# Design review: a minibinder for a gammaproteobacterial heme-binding protein

Target, a heme-binding protein from Gammaproteobacteria: MAEQAMAAAEAESRANNWNLTIVIADAEGVPVMVHRMDGASARTFDIAMRKVHVVTETGLSSGEYGRRLQAGEIAEVENGVTFAGGVPIMQNGERIGAITSSGARGIEDEQVSLAGAAAIGS

Starting design, a 72-residue minibinder: MSSFNKELVDLLRELIEKSKSGLTIVFPRDGEPVKIKSPDTLSEAEKKEIAERLRAAELGGLARLAEEAAAQ

Predicted starting complex, target first:
Amino acid sequence: MAEQAMAAAEAESRANNWNLTIVIADAEGVPVMVHRMDGASARTFDIAMRKVHVVTETGLSSGEYGRRLQAGEIAEVENGVTFAGGVPIMQNGERIGAITSSGARGIEDEQVSLAGAAAIGS
Amino acid sequence: MSSFNKELVDLLRELIEKSKSGLTIVFPRDGEPVKIKSPDTLSEAEKKEIAERLRAAELGGLARLAEEAAAQ
């Protein structure tokens, strides 16, 4: 499961020439697999893990969390970030984990994470 | 409440800075050792030491969460 999601996310990133750190975590936010591509800075891991934390605490993508926080609709998550790029992994309607990416623009990071999440299915 | 494990995150950032190249880290759920896959110059002994530190940081975070849950 994690290997399949990671492979799909990496393929999407490579197709677009982005050098990212990609993290897959379980429903409690515990990392399962971390992949740092050549060219991704060390800081990208810190940011990717903070996206995991946001998804775990809120159940929302980090992008949606950021939008709702800006709008005053949700409380700030300590140790979180407002950048897009992290998404919940859903299976049979249940959030089973998160996949997050960092190293490009937030929407580009999210595109990579969504590709990975889609590989796990529905 | 919060599952953010700052010690684990800081250690992983340090490893990524030291590696200078891409790497993959797998955290097995069954208690097996953390696995580091990298084409960089890290020796097997260095990978083993780092894997042990990563597992310890992960376990430390889980123990802290358990203590917080028991206190509530």
């Amino acid at each position: 499961m994690a290997e399949q999601a990671m492979a799909a996310a990496e393929a999407e990133s490579r197709a677009n020439n982005w050098n990212l750190t990609i993290v897959i975590a379980d429903a409690e936010g515990v990392p399962v697999m971390v992949h740092r591509m050549d060219g991704a800075s060390a800081r990208t891991f810190d940011i990717a893990m903070r996206k995991v934390h946001v998804v775990t605490e809120t159940g929302l993508s980090s992008g949606e969390y950021g939008r709702r926080l800006q709008a005053g609709e949700i409380a700030e998550v300590e140790n979180g970030v407002t950048f897009a790029g992290g998404v919940p992994i859903m299976q049979n309607g249940e959030r089973i984990g998160a996949i997050t990416s960092s190293g490009a623009r937030g929407i580009e990071d999210e595109q990579v994470s969504l590709a990975g999440a889609a590989a796990i299915g529905s | 409440m919060s599952s953010f494990n700052k010690e684990l995150v800081d250690l992983l950032r340090e490893l990524i800075e030291k590696s200078k190249s891409g790497l993959t880290i797998v955290f097995p759920r069954d208690g097996e050792p953390v696995k580091i896959k990298s084409p960089d110059t890290l020796s097997e002994a260095e990978k083993k030491e780092i894997a042990e530190r990563l597992r310890a940081a992960e376990l430390g975070g889980l123990a802290r969460l358990a203590e917080e849950a028991a206190a509530q």

The site combines a strand edge with a neighbouring helix. The binder's first strand pairs with target Val32, Val34 and Arg36 through backbone hydrogen bonds. Its first helix lays Val9, Leu12 and Ile16 against target Phe45, while Arg13 forms a salt bridge with target Asp46. Throughout, residues belong to the binder unless marked as the target's.

All structures and changes in binding here are computed, not measured.

## Round 1

With Leu23Val + Ile25Val, the binder ends up with better predicted binding. Both strand positions keep their backbone bonds, to target Arg36 and Val34 respectively, and Ser3 gains hydrogen bonds to target His53 and Glu57. Valine is compact and favors strands, so it may fit this pairing more easily. Both mutations carry forward.

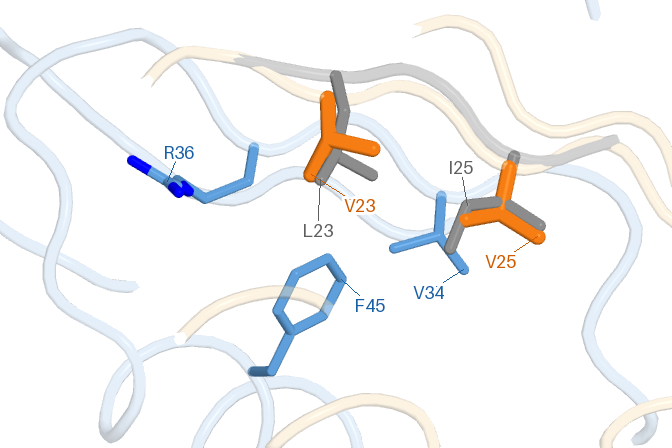
Leu23Val + Ile25Val beside target Val34, Arg36 and Phe45, with old side chains gray, new ones orange and target residues blue. Each close-up shows one of several predicted models, with close polar atoms joined by dashes; a bond that most other predictions lack is treated as absent in the text.

## Round 2

Val23Leu + Thr24Leu + Val25Ile: a worse predicted binder. The backbone pairing survives, but Leu24, lacking threonine's hydroxyl, rests against target Met33 and His35 without hydrogen bonding to the histidine. That loss cannot be separated from the removal of both valines.

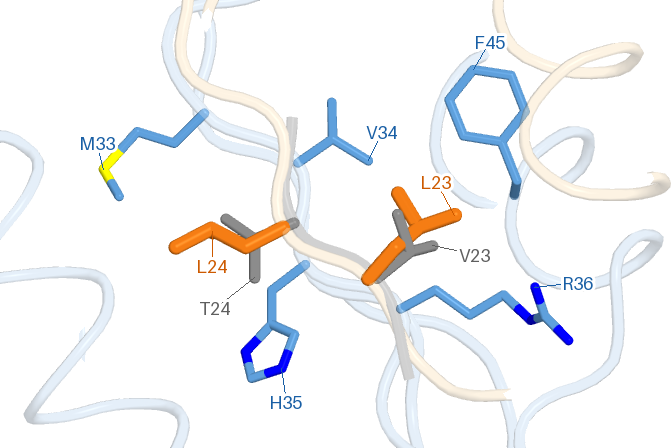
Thr24Leu and Val23Leu near target Met33, His35 and Arg36.

## Round 3

If Leu8Phe + Ile16Thr + Phe27Tyr is made, the binder is expected to bind far worse. Previously, Leu8 and Phe27 meet target Pro31, and Ile16 sits among target Arg36, Ala42 and Phe45. The variant cannot be placed reliably, so crowding near the proline and lost hydrophobic contact at position 16 are only possibilities.

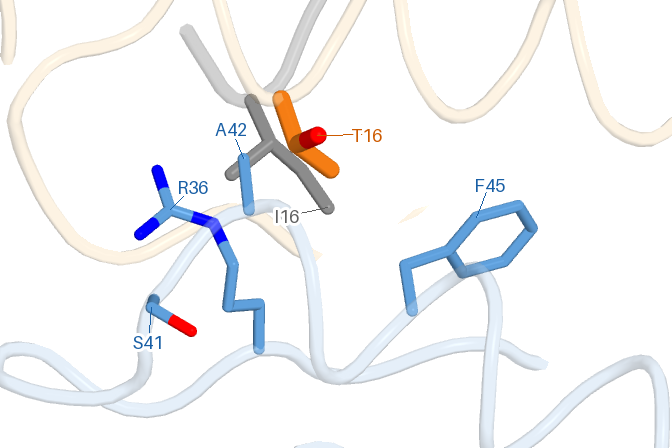
Ile16Thr with target Arg36, Ala42 and Phe45.

## Round 4

As for Ser21Gln + Gly22Asn + Val23Trp, modelled binding ends up weaker. Asn22 leans on target Met37 and Asp38, which glycine only grazes, and Trp23 adds packing against target Val34 and Arg36. However, Ile16 loses its backbone hydrogen bond to target Arg36, suggesting that the added bulk disturbs the end of the first helix.

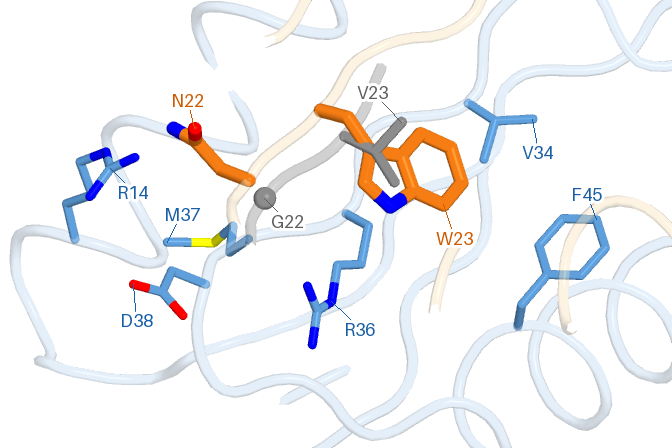
Val23Trp and Gly22Asn near target Val34, Arg36, Met37 and Asp38.

## Round 5

Ile16Asp + Val26Tyr: a drop in predicted binding. Asp16 forms a salt bridge with target Arg36 but gives up the backbone bond to it and the contact with target Ala42. Tyr26 keeps touching target Met33 and also reaches target Glu3. Burying a charge beside target Phe45 may cost more than the salt bridge returns.

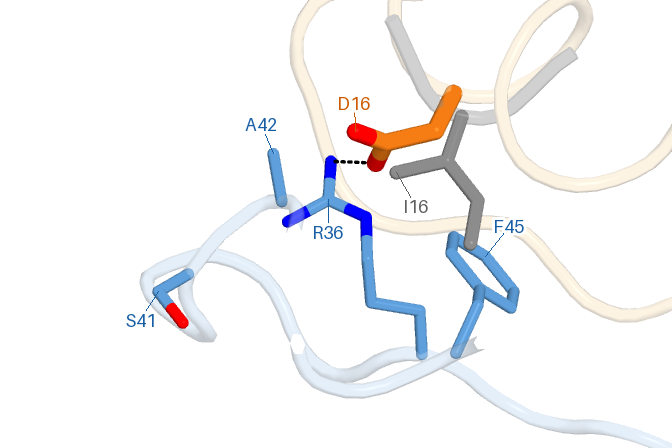
Ile16Asp with target Arg36, Ala42 and Phe45.

## Round 6

Making Thr24Val + Val25Phe + Phe27Trp is predicted to weaken binding greatly. No trustworthy bound arrangement emerges, so the new contacts are unknown. Valine cannot supply Thr24's hydrogen bond to target His35, and the larger rings may obstruct pairing with target Val32 and Val34.

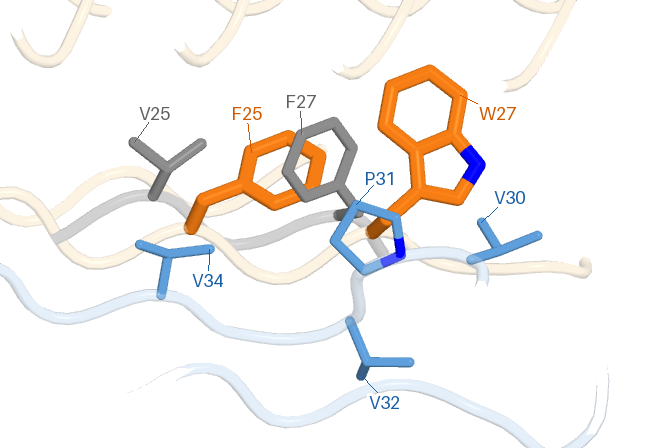
Phe27Trp and Val25Phe beside target Pro31, Val32 and Val34.

## Round 7

With Ser21Gly + Glu32Gly + Glu58His, predicted binding ends up stronger. Gly21 keeps the backbone bond to target Arg36, and position 32 has no lasting target contact either way. His58 eases away from target Val30, Phe4 moves onto it, and Leu12 gains target Pro31. Ser3 loses its bonds to target His53 and Glu57, so these appear dispensable. Glycine may relax the turn into the strand, though no mutation is isolated. All three carry forward.

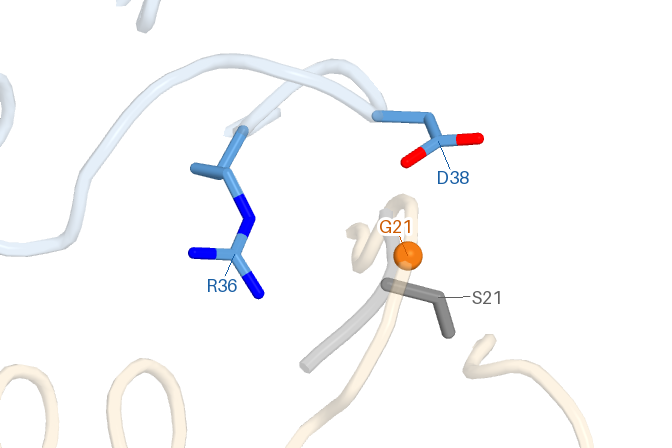
Ser21Gly beside target Arg36 and Asp38.

## Round 8

Leu12Glu + Val25Trp + His58Met: a far worse binder in the prediction. Glu12 trades contact with target Pro31 for a salt bridge to target Arg36, while Met58 picks up that proline. Trp25 presses on target Val34 and Phe45, and Arg13 loses its packing against target Phe45 and Asp46. Charge and bulk together probably disrupt the hydrophobic centre of the interface.

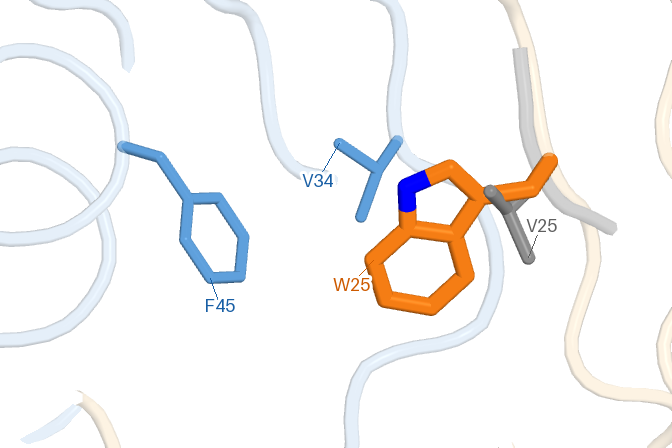
Val25Trp with target Val34 and Phe45.

## Round 9

If Leu12Gly + Arg13Phe + Val25Met is made, binding is expected to be much poorer. The complex is too uncertain for contacts to be read. Chemically, Gly12 removes the side chain covering target Pro31 and Phe45 and may loosen the helix, while Phe13 cannot form the salt bridge to target Asp46.

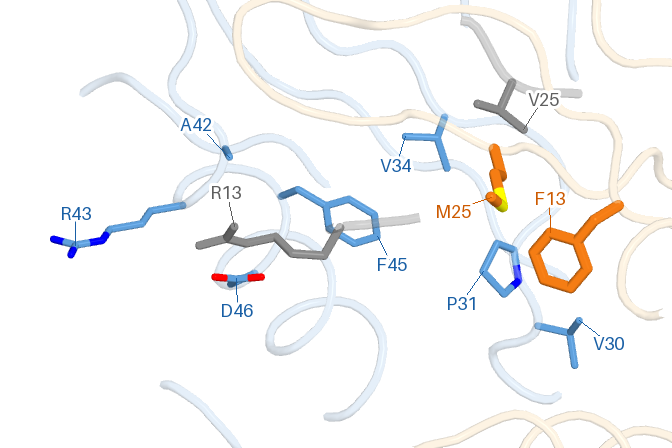
Arg13Phe and Val25Met, laid onto the earlier design's pose, near target Val34, Phe45 and Asp46.

## Round 10

As for Arg13Val + Thr24Phe + Leu65Asn, computed binding ends up worse. Val13 hardly reaches the target helix and loses the salt bridge to target Asp46. Phe24 swaps the hydrogen bond to target His35 for packing against target Met6, Met33 and His35, while position 65 stays peripheral. The added nonpolar contact apparently fails to replace the polar pairings.

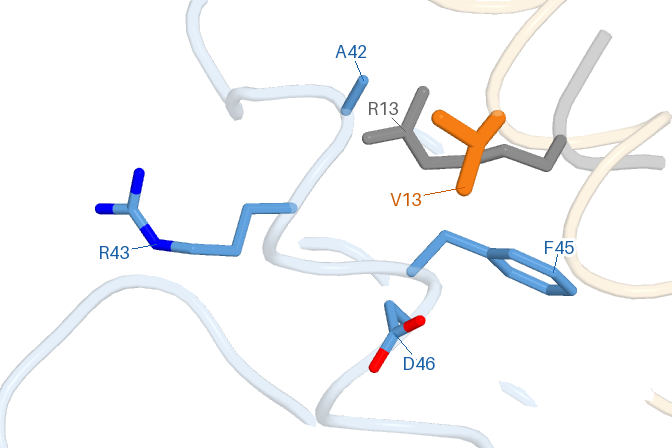
Arg13Val facing target Ala42, Phe45 and Asp46.

## Round 11

Phe4Leu + Val23Leu + His58Gln: weaker predicted binding. Leu4 loses the ring's hold on target Val30, and position 58 remains marginal. Leu23 adds a backbone hydrogen bond to target His35, but Phe27 slips off target Pro31 and Arg13 off target Ala42. Thinner packing on the target loop may explain the decline.

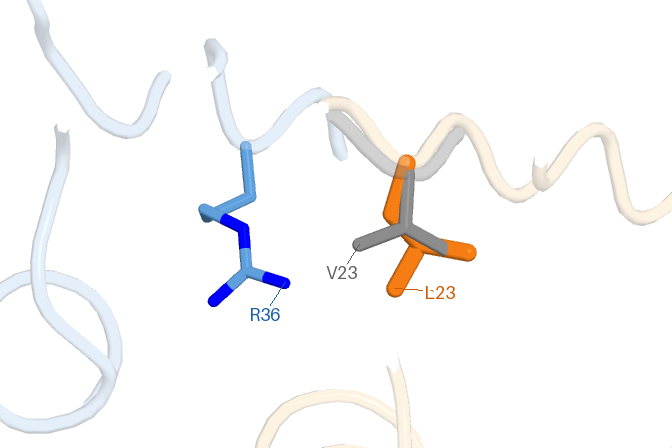
Val23Leu beside target Arg36.

## Round 12

If Leu12Ile + Gly21Tyr is made, the binder is predicted to bind about equally well. Ile12 retains target Pro31 and Phe45 and adds target Val34. Tyr21 keeps the backbone bond to target Arg36 and rests on target Asp38. Position 12 seems to accept a similar hydrophobe, but neither mutation is kept.

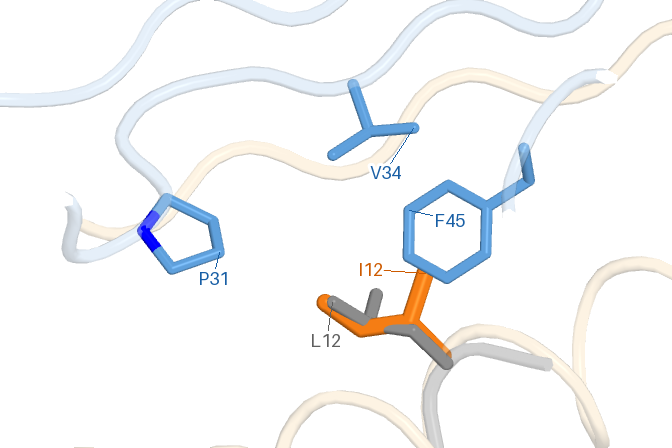
Leu12Ile among target Pro31, Val34 and Phe45.

## Round 13

With Phe4Tyr + Gly22Leu + Val23Trp, modelled binding ends up worse. Tyr4 leaves target Val30 to hydrogen bond with target Asp46 and Arg50, while Leu22 and Trp23 lie against target His35 and Arg36 respectively. Leu12 loses target Pro31, and Arg13 its packing on target Phe45 and Asp46. The new contacts seem to displace more useful ones.

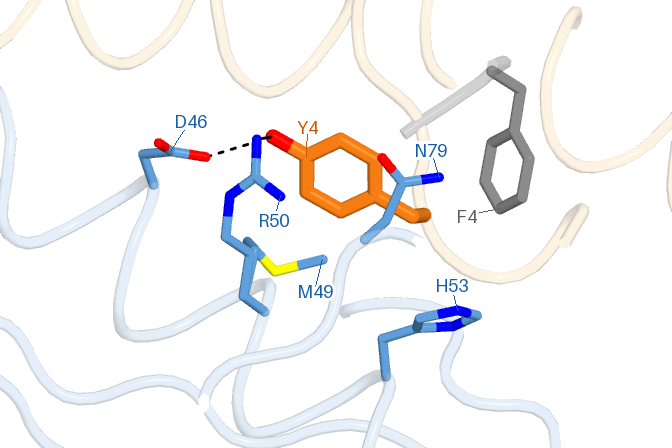
Phe4Tyr, with the old binder laid onto the new pose, near target Asp46, Arg50 and His53.

## Round 14

Met1Ser + Val26Thr + Thr41Ser: a better predicted binder. Ser1 drops methionine's contact with target His53, Thr26 only brushes target Met33 where valine packs against it, and position 41 stays off the interface. These contacts do not explain the gain. All three mutations carry forward.

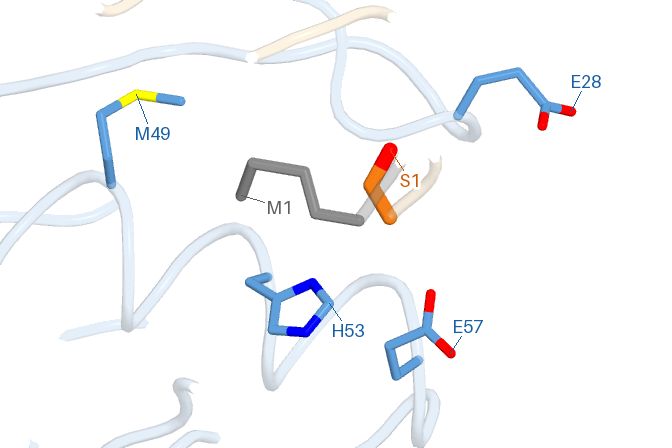
Met1Ser with target Glu28, Met49, His53 and Glu57.

## Round 15

Making Glu14Ala + Pro39Asp + Gly60Ala is expected to improve binding. None of these positions touches the target consistently, before or after, although Glu17 gains contact with target Ala42. Alanine favors helices, so the effect may come from a steadier fold, particularly where it replaces glycine. This becomes the best design so far.

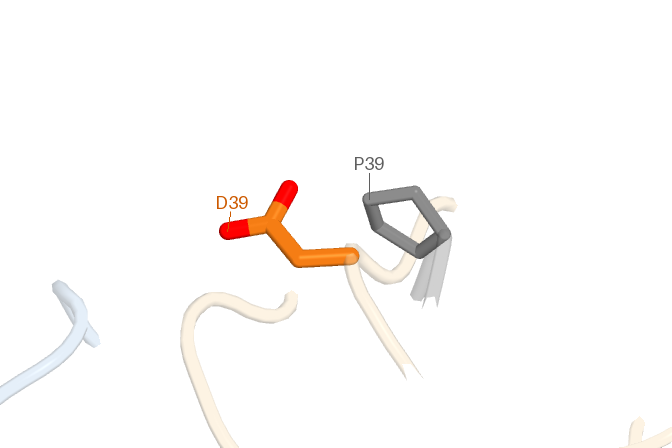
Pro39Asp, with no target residue close enough to draw.

## Round 16

As for Leu8Val + Glu17Arg + Phe27Tyr, predicted binding ends up poorer. Val8 still meets target Pro31, and Tyr27 preserves the contacts with target Pro31 and Val32, but Arg17 largely withdraws from target Ala42. Such small differences leave the cause unclear.

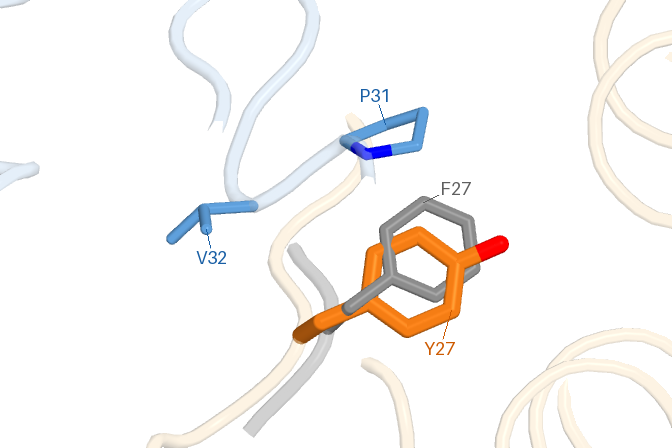
Phe27Tyr beside target Pro31 and Val32.

## Round 17

Ser1Asp + Phe4Leu + Leu12Lys: a far worse predicted binder. Lys12 stays against target Phe45 but forms a salt bridge with target Asp46, and the binder shifts on the site. Leu4 loses target Val30 and Pro31, Leu8 moves from target Pro31 to target Met49, and Val9 and Arg13 leave target Phe45. The new charge at position 12 may pull the helix out of place.

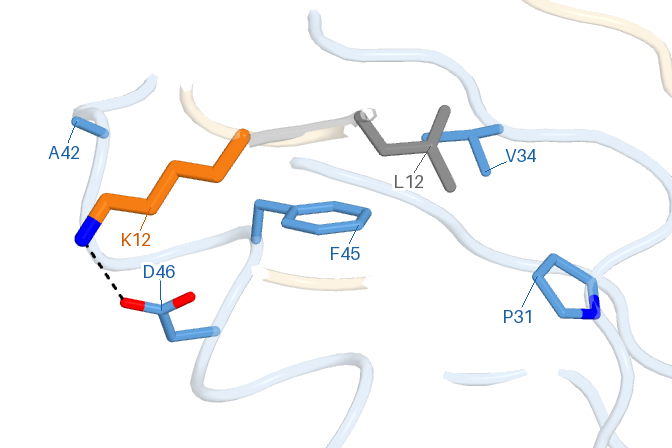
Leu12Lys among target Pro31, Phe45 and Asp46.

## The best design

The overall best comes from round 15 and combines the mutations of rounds 1, 7, 14 and 15. It is predicted to bind far better than the starting design, with a confidently modelled interface.

Final sequence: SSSFNKELVDLLRALIEKSKGGVTVTFPRDGGPVKIKSDDSLSEAEKKEIAERLRAAHLAGLARLAEEAAAQ

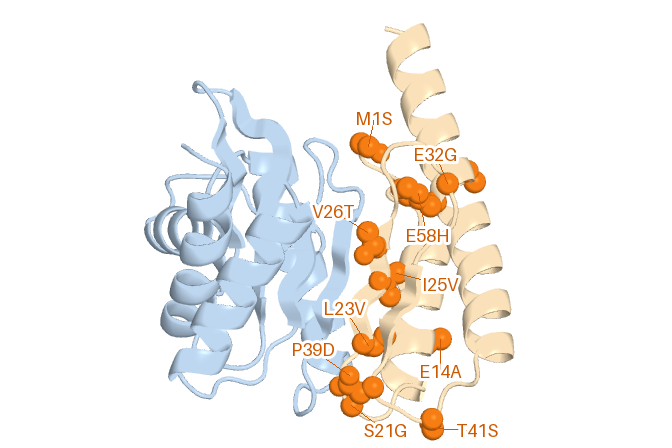
The final complex, with the target pale blue, the binder pale orange and side chains that differ from the start as orange spheres.

## What this target wants

Every round changes several residues, so preferences at single positions are inferences.

Along the target's strand edge, the predictions favor backbone pairing through compact Val23 and Val25, with Thr24 hydrogen bonding to target His35 and Phe27 against target Pro31. Every variant that enlarges position 23, 25 or 27, or removes the hydroxyl at 24, has weaker predicted binding.

Around target Phe45, they favor aliphatic side chains at positions 9, 12 and 16, with Arg13 pairing with target Asp46. Phe4 and Leu8 provide nonpolar cover for the target's Val30 and Pro31 loop. Glycine at 21 and helix-forming alanines away from the interface also accompany predicted gains.

The predictions disfavor charge or glycine at position 12, polar residues at 16, replacement of Phe4 or Arg13, and bulk across 22 and 23. Extra contacts, even salt bridges, do not appear to compensate for disturbing the paired strand or the hydrophobic centre.